# Mutating a nanobody against a Nocardia VCBS repeat protein

The target was a VCBS repeat-containing protein from Nocardia, possibly a single domain of it. Its binding site consisted largely of strands and neighbouring loops, with hydrophobic side chains set among polar and charged ones.

Target sequence: MVDPKELPAGPSAETVVAVGGWSARYARVLAIAGNGQHAFALVDTNGDGVEVDIDELFRDHDGRWLPGMSSGAGGSLVPAGHDAVCSVGYGEDWDGLRYAYGRGDRPGPGQVRVGGQRIAVTVEESGWWVWVRP

Starting nanobody: QVQLVESGGGLVQAGGSLRLSCAASGYTSSIKSMGWYRQAPGKERELVAGINRNGDRTYYADSVKGRFTISRDNAKNTVYLQMNSLKPEDTAVYYCAAIVKDGGYYLYWGQGTQVTVSS

A model of the two together, with the target as the first chain:
């Protein structure tokens, strides 16, 4: 039994692809954020950079990640803004769990204002970030 | 604090139908979304269908669209899965799942019910 404090807060990219049933060859996971029990992942489903999906995952008692029941929230158009870190979209799942996603100029920590709230994010190597309410 | 009990599984010929039920008990006022997952031997557990609290939003895996229907009766705290035009590929243990909001969001499982579709 792995100590729960030692488990990653979110799934790996490989797990996201497997759980979502995406093509291992063509799909690209752009960003992942988890809070230990729930996660959201931003997936470029065919690798063309145009259609992006946001996947919800839940962790069961054994630490395995499973698809969430409100998966398929969908992506938004990329903003034309000039900010170093910006929101592209935000929402909540069927049960009210809030999430957000967006862009950044370079990988690493950043902050963004979403719906009047300042949140801390980490821009991935893809230039994308995802956030889930802790 | 929440218990889920599935029923309605069994052995059926290909092309047949089954109706699964999942009765919830305990602190049922905190139950939000409910759904059905399935797991065949040697495979990962997969989401089959989901339904939100109010019943006005549903999700179906592509493999079951047009054949399966999820519904719920909140007065009975019960979720149903009507499975029509069953195929051998539908053979699996079917698990009821519920999201319960009680300070946080928690995923609860039933014990599972076996569905076997013979050719």
């Amino acid at each position: 039994m792995v100590d729960p404090k030692e488990l990653p807060a979110g799934p790996s990219a490989e797990t996201v692809v497997a759980v979502g049933g995406w093509s291992a060859r063509y799909a690209r996971v752009l960003a992942i954020a988890g809070n230990g029990q729930h996660a959201f992942a931003l997936v470029d489903t065919n690798g063309d950079g145009v259609e992006v999906d946001i996947d919800e995952l839940f962790r069961d008692h054994d630490g395995r990640w499973l698809p969430g029941m409100s998966s398929g929230a969908g992506g938004s158009l990329v903003p034309a803004g000039h900010d170093a870190v910006c929101s592209v979209g935000y929402g909540e799942d069927w049960d009210g769990l809030r999430y957000a996603y967006g862009r950044g100029d370079r990988p690493g920590p950043g902050q963004v204002r979403v719906g009047g709230q300042r949140i801390a994010v980490t821009v991935e190597e893809s230039g994308w970030w995802v956030w889930v309410r802790p | 604090q929440v218990q889920l009990v599935e029923s309605g599984g069994g052995l059926v010929q290909a092309g047949g139908s089954l109706r699964l039920s999942c009765a919830a008990s305990g602190y049922t006022s905190s139950i939000k979304s409910m759904g059905w997952y399935r797991q065949a031997p040697g495979k990962e557990r997969e989401l089959v269908a989901g339904i939100n609290r109010n019943g006005d939003r549903t999700y179906y895996a592509d493999s079951v669209k047009g054949r399966f229907t999820i519904s719920r009766d909140n007065a009975k705290n019960t979720v149903y899965l009507q499975m029509n035009s069953l195929k051998p590929e539908d053979t699996a243990v079917y698990y009821c799942a519920a999201i319960v909001k009680d300070g946080g969001y928690y995923l609860y499982w039933g014990q599972g019910t076996q569905v076997t579709v013979s050719s």

All structures and binding outcomes here were in silico predictions, based on a model's assessment of the interface rather than on measurement. Residues are numbered sequentially along each chain, not by an antibody scheme.

At the start, the nanobody's CDR1 loop met target Asp95, CDR2 gathered around Trp94, CDR3 reached His38 and Phe58, and the framework covered Leu66, Pro67 and Met69. A script mutated the running best to make each candidate, and only improvements were carried forward.

## Gly50Pro

Gly50Pro was predicted to be deleterious and was dropped. Binder Gly50, in CDR2, had only grazed target Met69 and Trp94, and the mutant could not be placed reliably. Proline restricts the backbone and lacks an amide hydrogen, so it may have distorted the base of the loop.

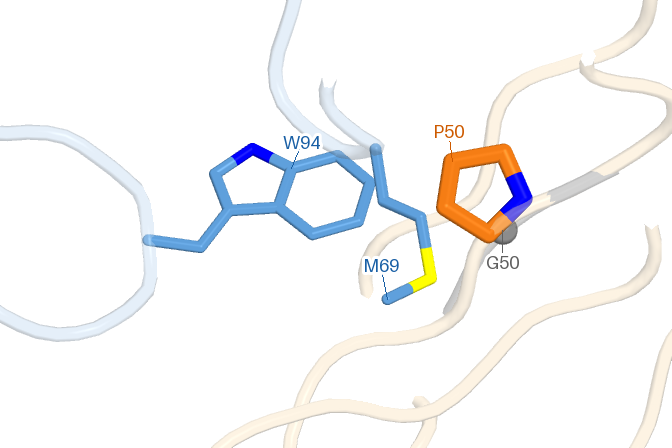
Gly50Pro is overlaid on the earlier pose, with the old residue in gray, the new one in orange, and target Met69 and Trp94 in blue. These views use one predicted model apiece and draw its polar contacts as dashes; the description keeps to bonds found in a majority of the models.

## Met34Val/Asn52Arg/Thr58Phe

Met34Val/Asn52Arg/Thr58Phe underperformed the starting design in silico. Binder Asn52 had rested against target Trp94, while Met34 in CDR1 and Thr58 in CDR2 made only glancing contact. No dependable complex emerged. Bulkier CDR2 residues may have crowded Trp94, but no single mutation could be blamed.

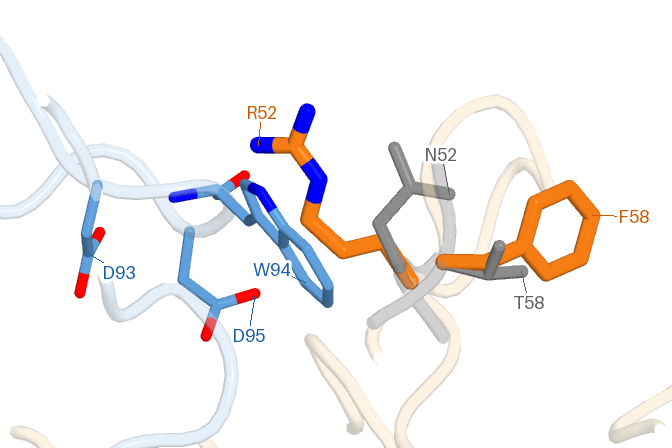
Asn52Arg and Thr58Phe are overlaid on the earlier pose beside target Asp93, Trp94 and Asp95.

## Tyr106His/Leu107Met

The CDR3 pair Tyr106His/Leu107Met was predicted to be harmful, leaving the starting design as the running best. Binder Tyr106 had brushed target Gln37, and Leu107 had lain against target Phe58. The candidate's placement was uncertain, so its contacts offered no explanation.

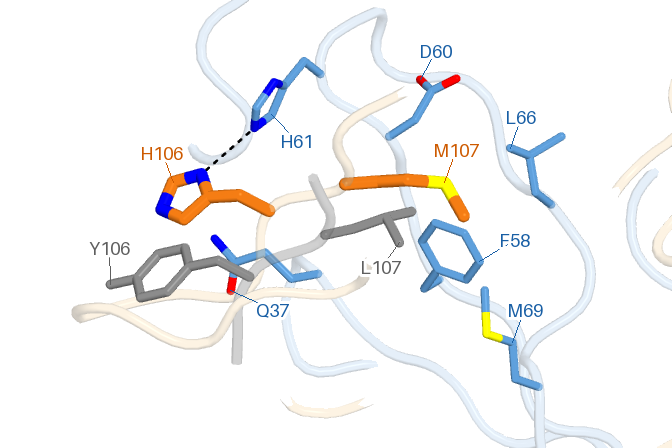
Tyr106His and Leu107Met appear with target Gln37, Phe58, Asp60 and Leu66.

## Lys32Tyr/Gly35Phe

In silico, Lys32Tyr/Gly35Phe far outperformed the starting design and became the running best. In CDR1, Tyr32 lay against target Asp95 as lysine had. Gly35 had scarcely reached target Met69, whereas Phe35 met target Phe58.

Elsewhere, binder Leu107 gained a hydrogen bond between its backbone and that of target Arg59, and target Met69 exchanged binder Tyr37 and Ile99 for Tyr59. A ring filling the space left by glycine was a plausible cause, although neither mutation was tested alone.

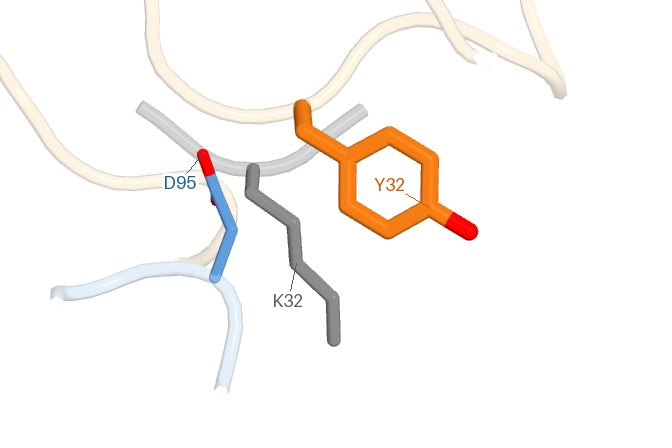
Lys32Tyr is shown beside target Asp95.

## Tyr59His/Tyr106Phe

Tyr59His/Tyr106Phe was predicted to be strongly deleterious and was discarded. In the running best, binder Tyr59 touched target Met69 and Trp94, while Tyr106 hydrogen-bonded to target Gln37 and lay along Gln37, Arg59 and Asp60. The candidate shrank one ring and removed the other's hydroxyl. It gave no reliable structure, and this comparison could not separate the two effects.

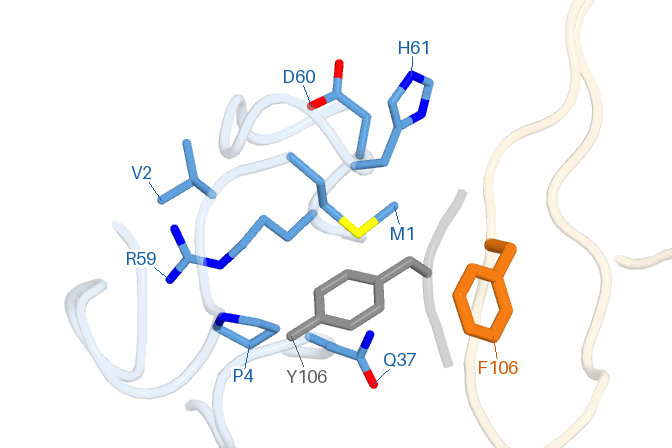
Tyr106Phe is shown with target residues including Gln37, Arg59, Asp60 and His61.

## Gly103Trp/Tyr106Asn

Gly103Trp/Tyr106Asn underperformed heavily in silico and was not kept. Binder Gly103, in CDR3, had made no lasting target contact, and the candidate found no clear orientation. Tryptophan might have constrained the loop, or asparagine might have been too small to cover target Gln37, Arg59 and Asp60.

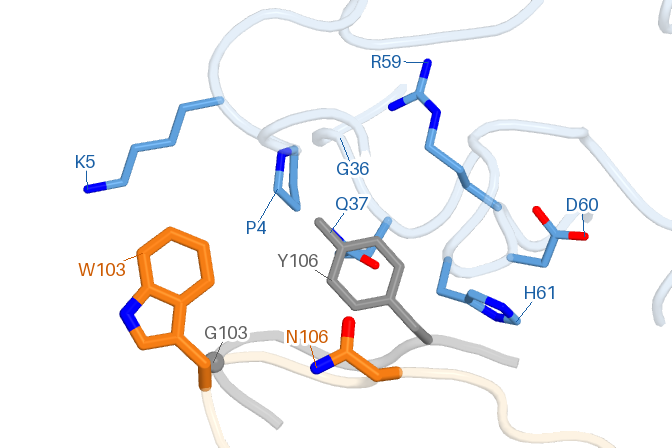
Gly103Trp and Tyr106Asn appear with target Pro4, Gln37, Arg59 and Asp60.

## Tyr59His

On its own, Tyr59His was predicted to be very harmful and was rejected. The complex became uncertain, suggesting that the smaller, more polar histidine could not replace this CDR2 tyrosine against target Met69 and Trp94. This mutation could therefore have accounted for the earlier Tyr59His/Tyr106Phe result.

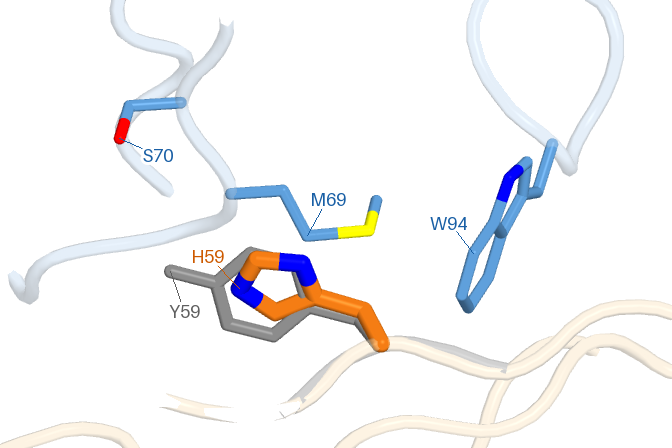
Tyr59His is overlaid on the earlier pose near target Met69, Ser70 and Trp94.

## Tyr106Ser

Tyr106Ser greatly underperformed the running best in silico. Serine removed the ring that had lain along target Gln37, Arg59 and Asp60, and no trustworthy placement remained. A hydroxyl on a short side chain apparently was not enough. Even polar residues have carbon segments against which a broad ring can rest.

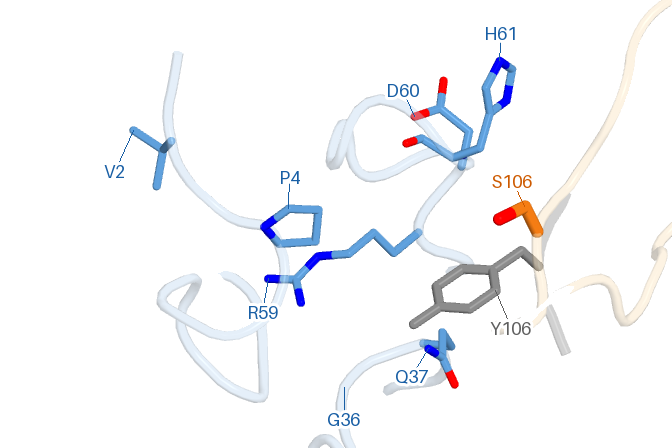
Tyr106Ser is shown with target Gln37, Arg59, Asp60 and His61.

## Ser33Lys/Tyr108Asn

Ser33Lys/Tyr108Asn was predicted to be severely deleterious and was set aside. Binder Ser33 had hydrogen-bonded to target Asp95 through both backbone and side chain, and Tyr108 in CDR3 had contacted target His61. The new contacts could not be established. Lysine can pair with aspartate, but it may have been too long here, and losing the tyrosine ring may also have mattered.

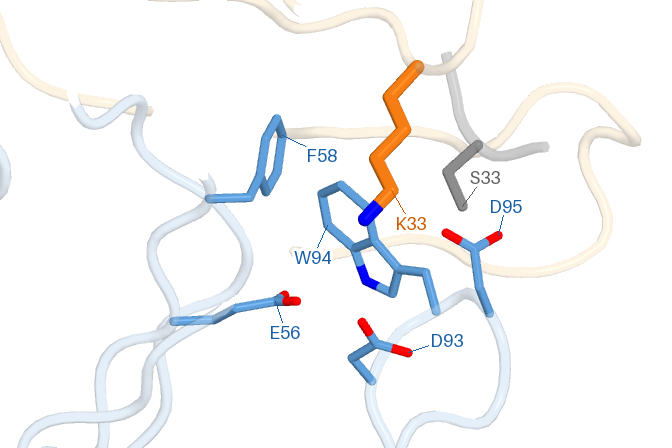
Ser33Lys appears with target Glu56, Phe58, Trp94 and Asp95.

## Tyr32Arg/Ile99Tyr

Tyr32Arg/Ile99Tyr was predicted to be harmful, so the running best stood. Binder Arg32 kept the contact with target Asp95. In CDR3, Ile99 had touched target Phe58, and Tyr99 also reached Asp95 and hydrogen-bonded to His38.

However, binder Leu107 lost its backbone hydrogen bonds with target Arg59 and His61, and Tyr106 no longer lay against target Gln37. The local gains probably came at the expense of CDR3's overall fit.

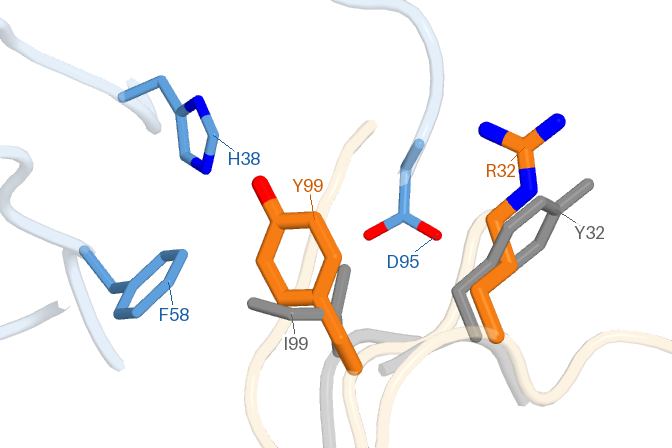
Tyr32Arg and Ile99Tyr are shown with target His38, Phe58 and Asp95.

## Tyr105Glu

Tyr105Glu was predicted to be beneficial and was carried forward. The backbone of binder Tyr105 had hydrogen-bonded to target His38, and that of Glu105 bonded to Gln37 as well. Binder Arg45 no longer sat close to the similarly charged target Arg64, although Leu107 lost a backbone bond to target His61. Because the new bond came from the main chain, the benefit may have reflected a better-seated CDR3 more than glutamate's charge.

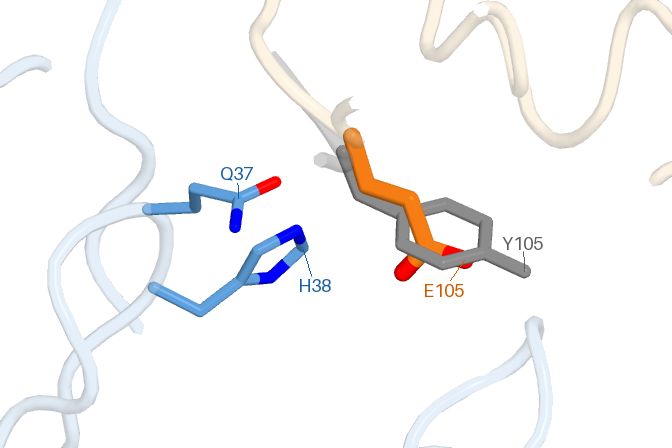
Tyr105Glu is shown beside target Gln37 and His38.

## Phe35Met/Ile99Leu

Phe35Met/Ile99Leu underperformed by a wide margin in silico and was dropped. Both original binder residues had contacted target Phe58, and neither replacement did. Met35 met target Trp94 instead, while Leu99 only skimmed His38 and Asp95.

Binder Arg57 gained a salt bridge to target Glu92, but CDR1 lost part of its hold on Asp95. Hydrophobicity alone seemed insufficient around Phe58, where shape probably mattered too.

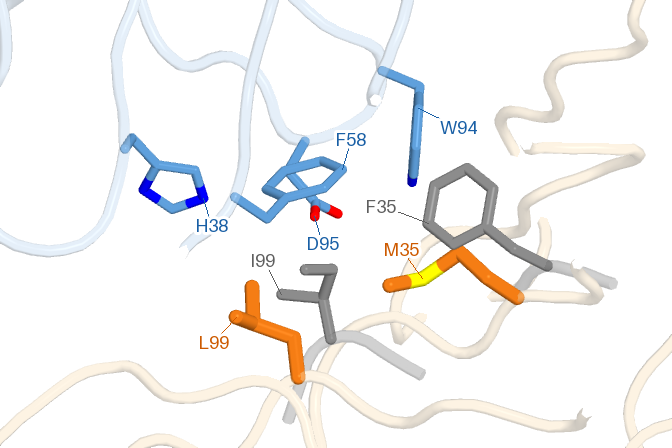
Phe35Met and Ile99Leu appear with target His38, Phe58, Trp94 and Asp95.

## Ser33Tyr/Asn52Ile/Arg57Leu

Ser33Tyr/Asn52Ile/Arg57Leu was predicted to be highly deleterious and was discarded. Binder Ser33 had bonded to target Asp95, while Asn52 and Arg57 leaned on Trp94. The candidate had no well-defined binding mode. Tyrosine may have overfilled serine's space, though the CDR2 mutations could equally have contributed.

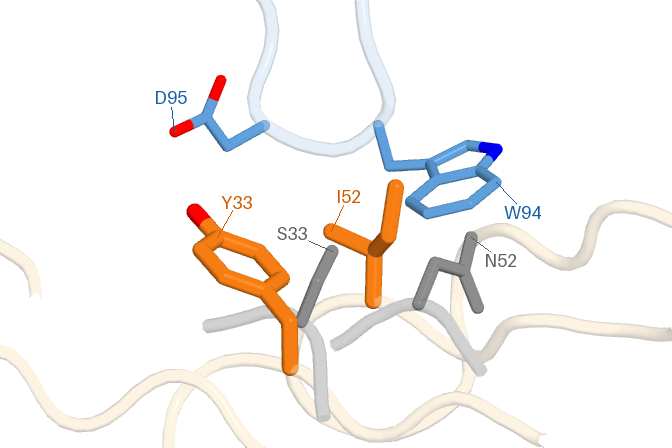
Ser33Tyr and Asn52Ile are shown beside target Trp94 and Asp95.

## Tyr32Ser/Leu107Glu

In silico, Tyr32Ser/Leu107Glu sharply underperformed the running best. Binder Tyr32 had touched target Asp95, and Leu107 had nestled against target Phe58 and Leu66. The resulting complex was too uncertain to interpret. Burying a carboxylate beside hydrophobic residues would probably be costly, but that change was not isolated.

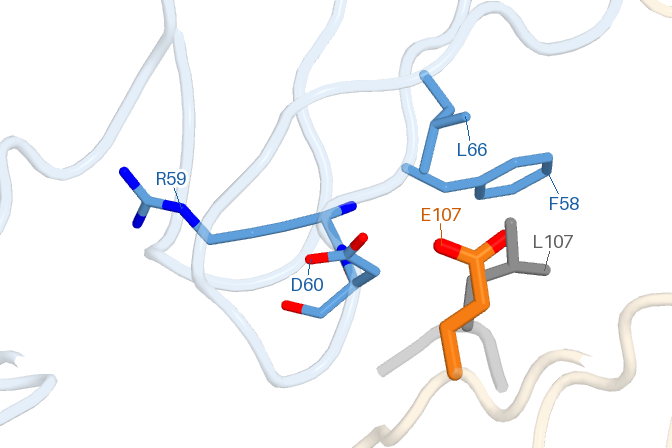
Leu107Glu is overlaid on the earlier pose among target Phe58, Arg59, Asp60 and Leu66.

## Tyr32Lys/Phe35Trp/Tyr106Phe

Tyr32Lys/Phe35Trp/Tyr106Phe was predicted to be helpful and became the running best. The restored binder Lys32 still touched target Asp95 and also hydrogen-bonded to its backbone. Trp35 retained target Phe58 and extended to Met69 and Trp94, while binder Leu47 left Met69. Phe106 kept target Gln37, Arg59 and Asp60 but lost His61.

The larger indole plausibly filled the hydrophobic patch more completely, though the gain belonged to the mutations jointly. The hydroxyl at binder position 106 appeared dispensable in this setting.

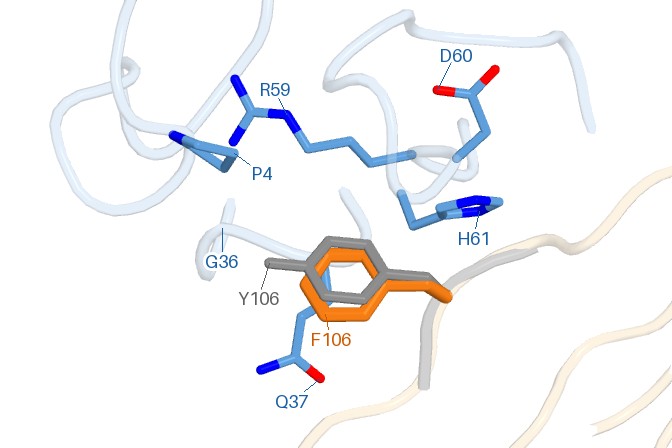
Tyr106Phe appears with target Gln37, Arg59, Asp60 and His61.

## Asn52Gln/Phe106Leu

Asn52Gln/Phe106Leu was predicted to be very harmful and was not kept. Binder Asn52 had adjoined target Trp94, and Phe106 had covered target Gln37, Arg59 and Asp60. No convincing arrangement was found. Loss of the flat ring would fit the Tyr106Ser result, but the longer glutamine might also have interfered.

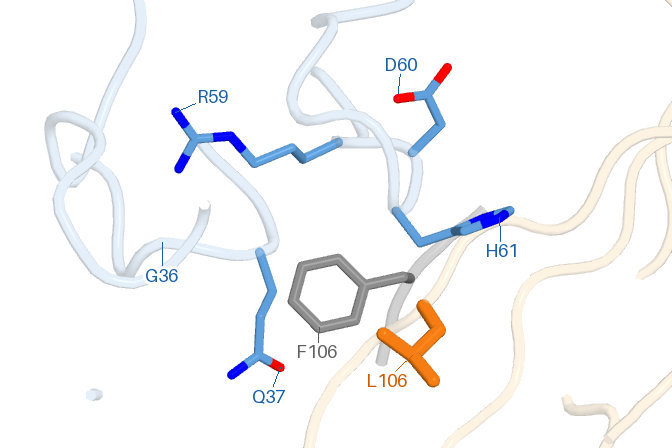
Phe106Leu is overlaid on the earlier pose near target Gln37, Arg59, Asp60 and His61.

## The resulting design and what the target favored

The overall best carried Gly35Trp/Tyr105Glu/Tyr106Phe relative to the start. It far outperformed the starting nanobody in silico, and its interface was predicted with confidence.

Final nanobody: QVQLVESGGGLVQAGGSLRLSCAASGYTSSIKSMWWYRQAPGKERELVAGINRNGDRTYYADSVKGRFTISRDNAKNTVYLQMNSLKPEDTAVYYCAAIVKDGGEFLYWGQGTQVTVSS

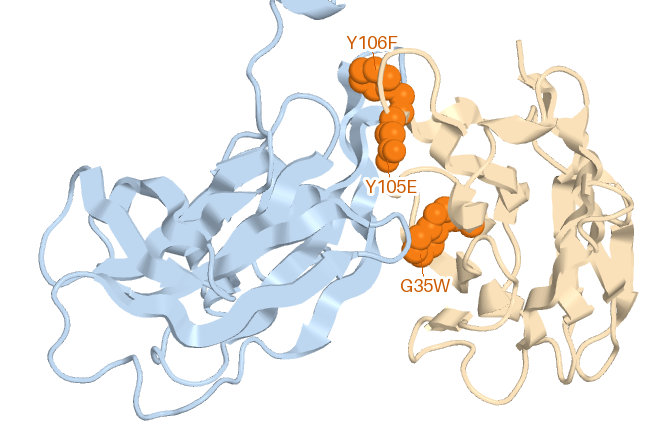
The whole final complex is shown with the target in pale blue, the binder in pale orange, and side chains that differ from the start as orange spheres.

The predictions favored a large aromatic residue at binder position 35, facing target Phe58, Met69 and Trp94. Binder Ile99 and Leu107 added hydrophobic contact with Phe58, Tyr59 covered Met69 and Trp94, and framework Tyr37 and Trp109 met target Leu66.

Around that patch, the favored designs kept a small hydrogen-bonding Ser33 at target Asp95, Asn52 and Arg57 at target Trp94, and tyrosine or phenylalanine at binder position 106. Glutamate was preferred to tyrosine at 105, with the CDR3 backbone bonded to target Gln37, His38 and Arg59.

The clearest changes to avoid were proline at binder position 50, histidine at 59 and serine at 106. Combined mutations argued more tentatively against enlarging Ser33, replacing Asn52 or Ile99, or putting a charge at 107.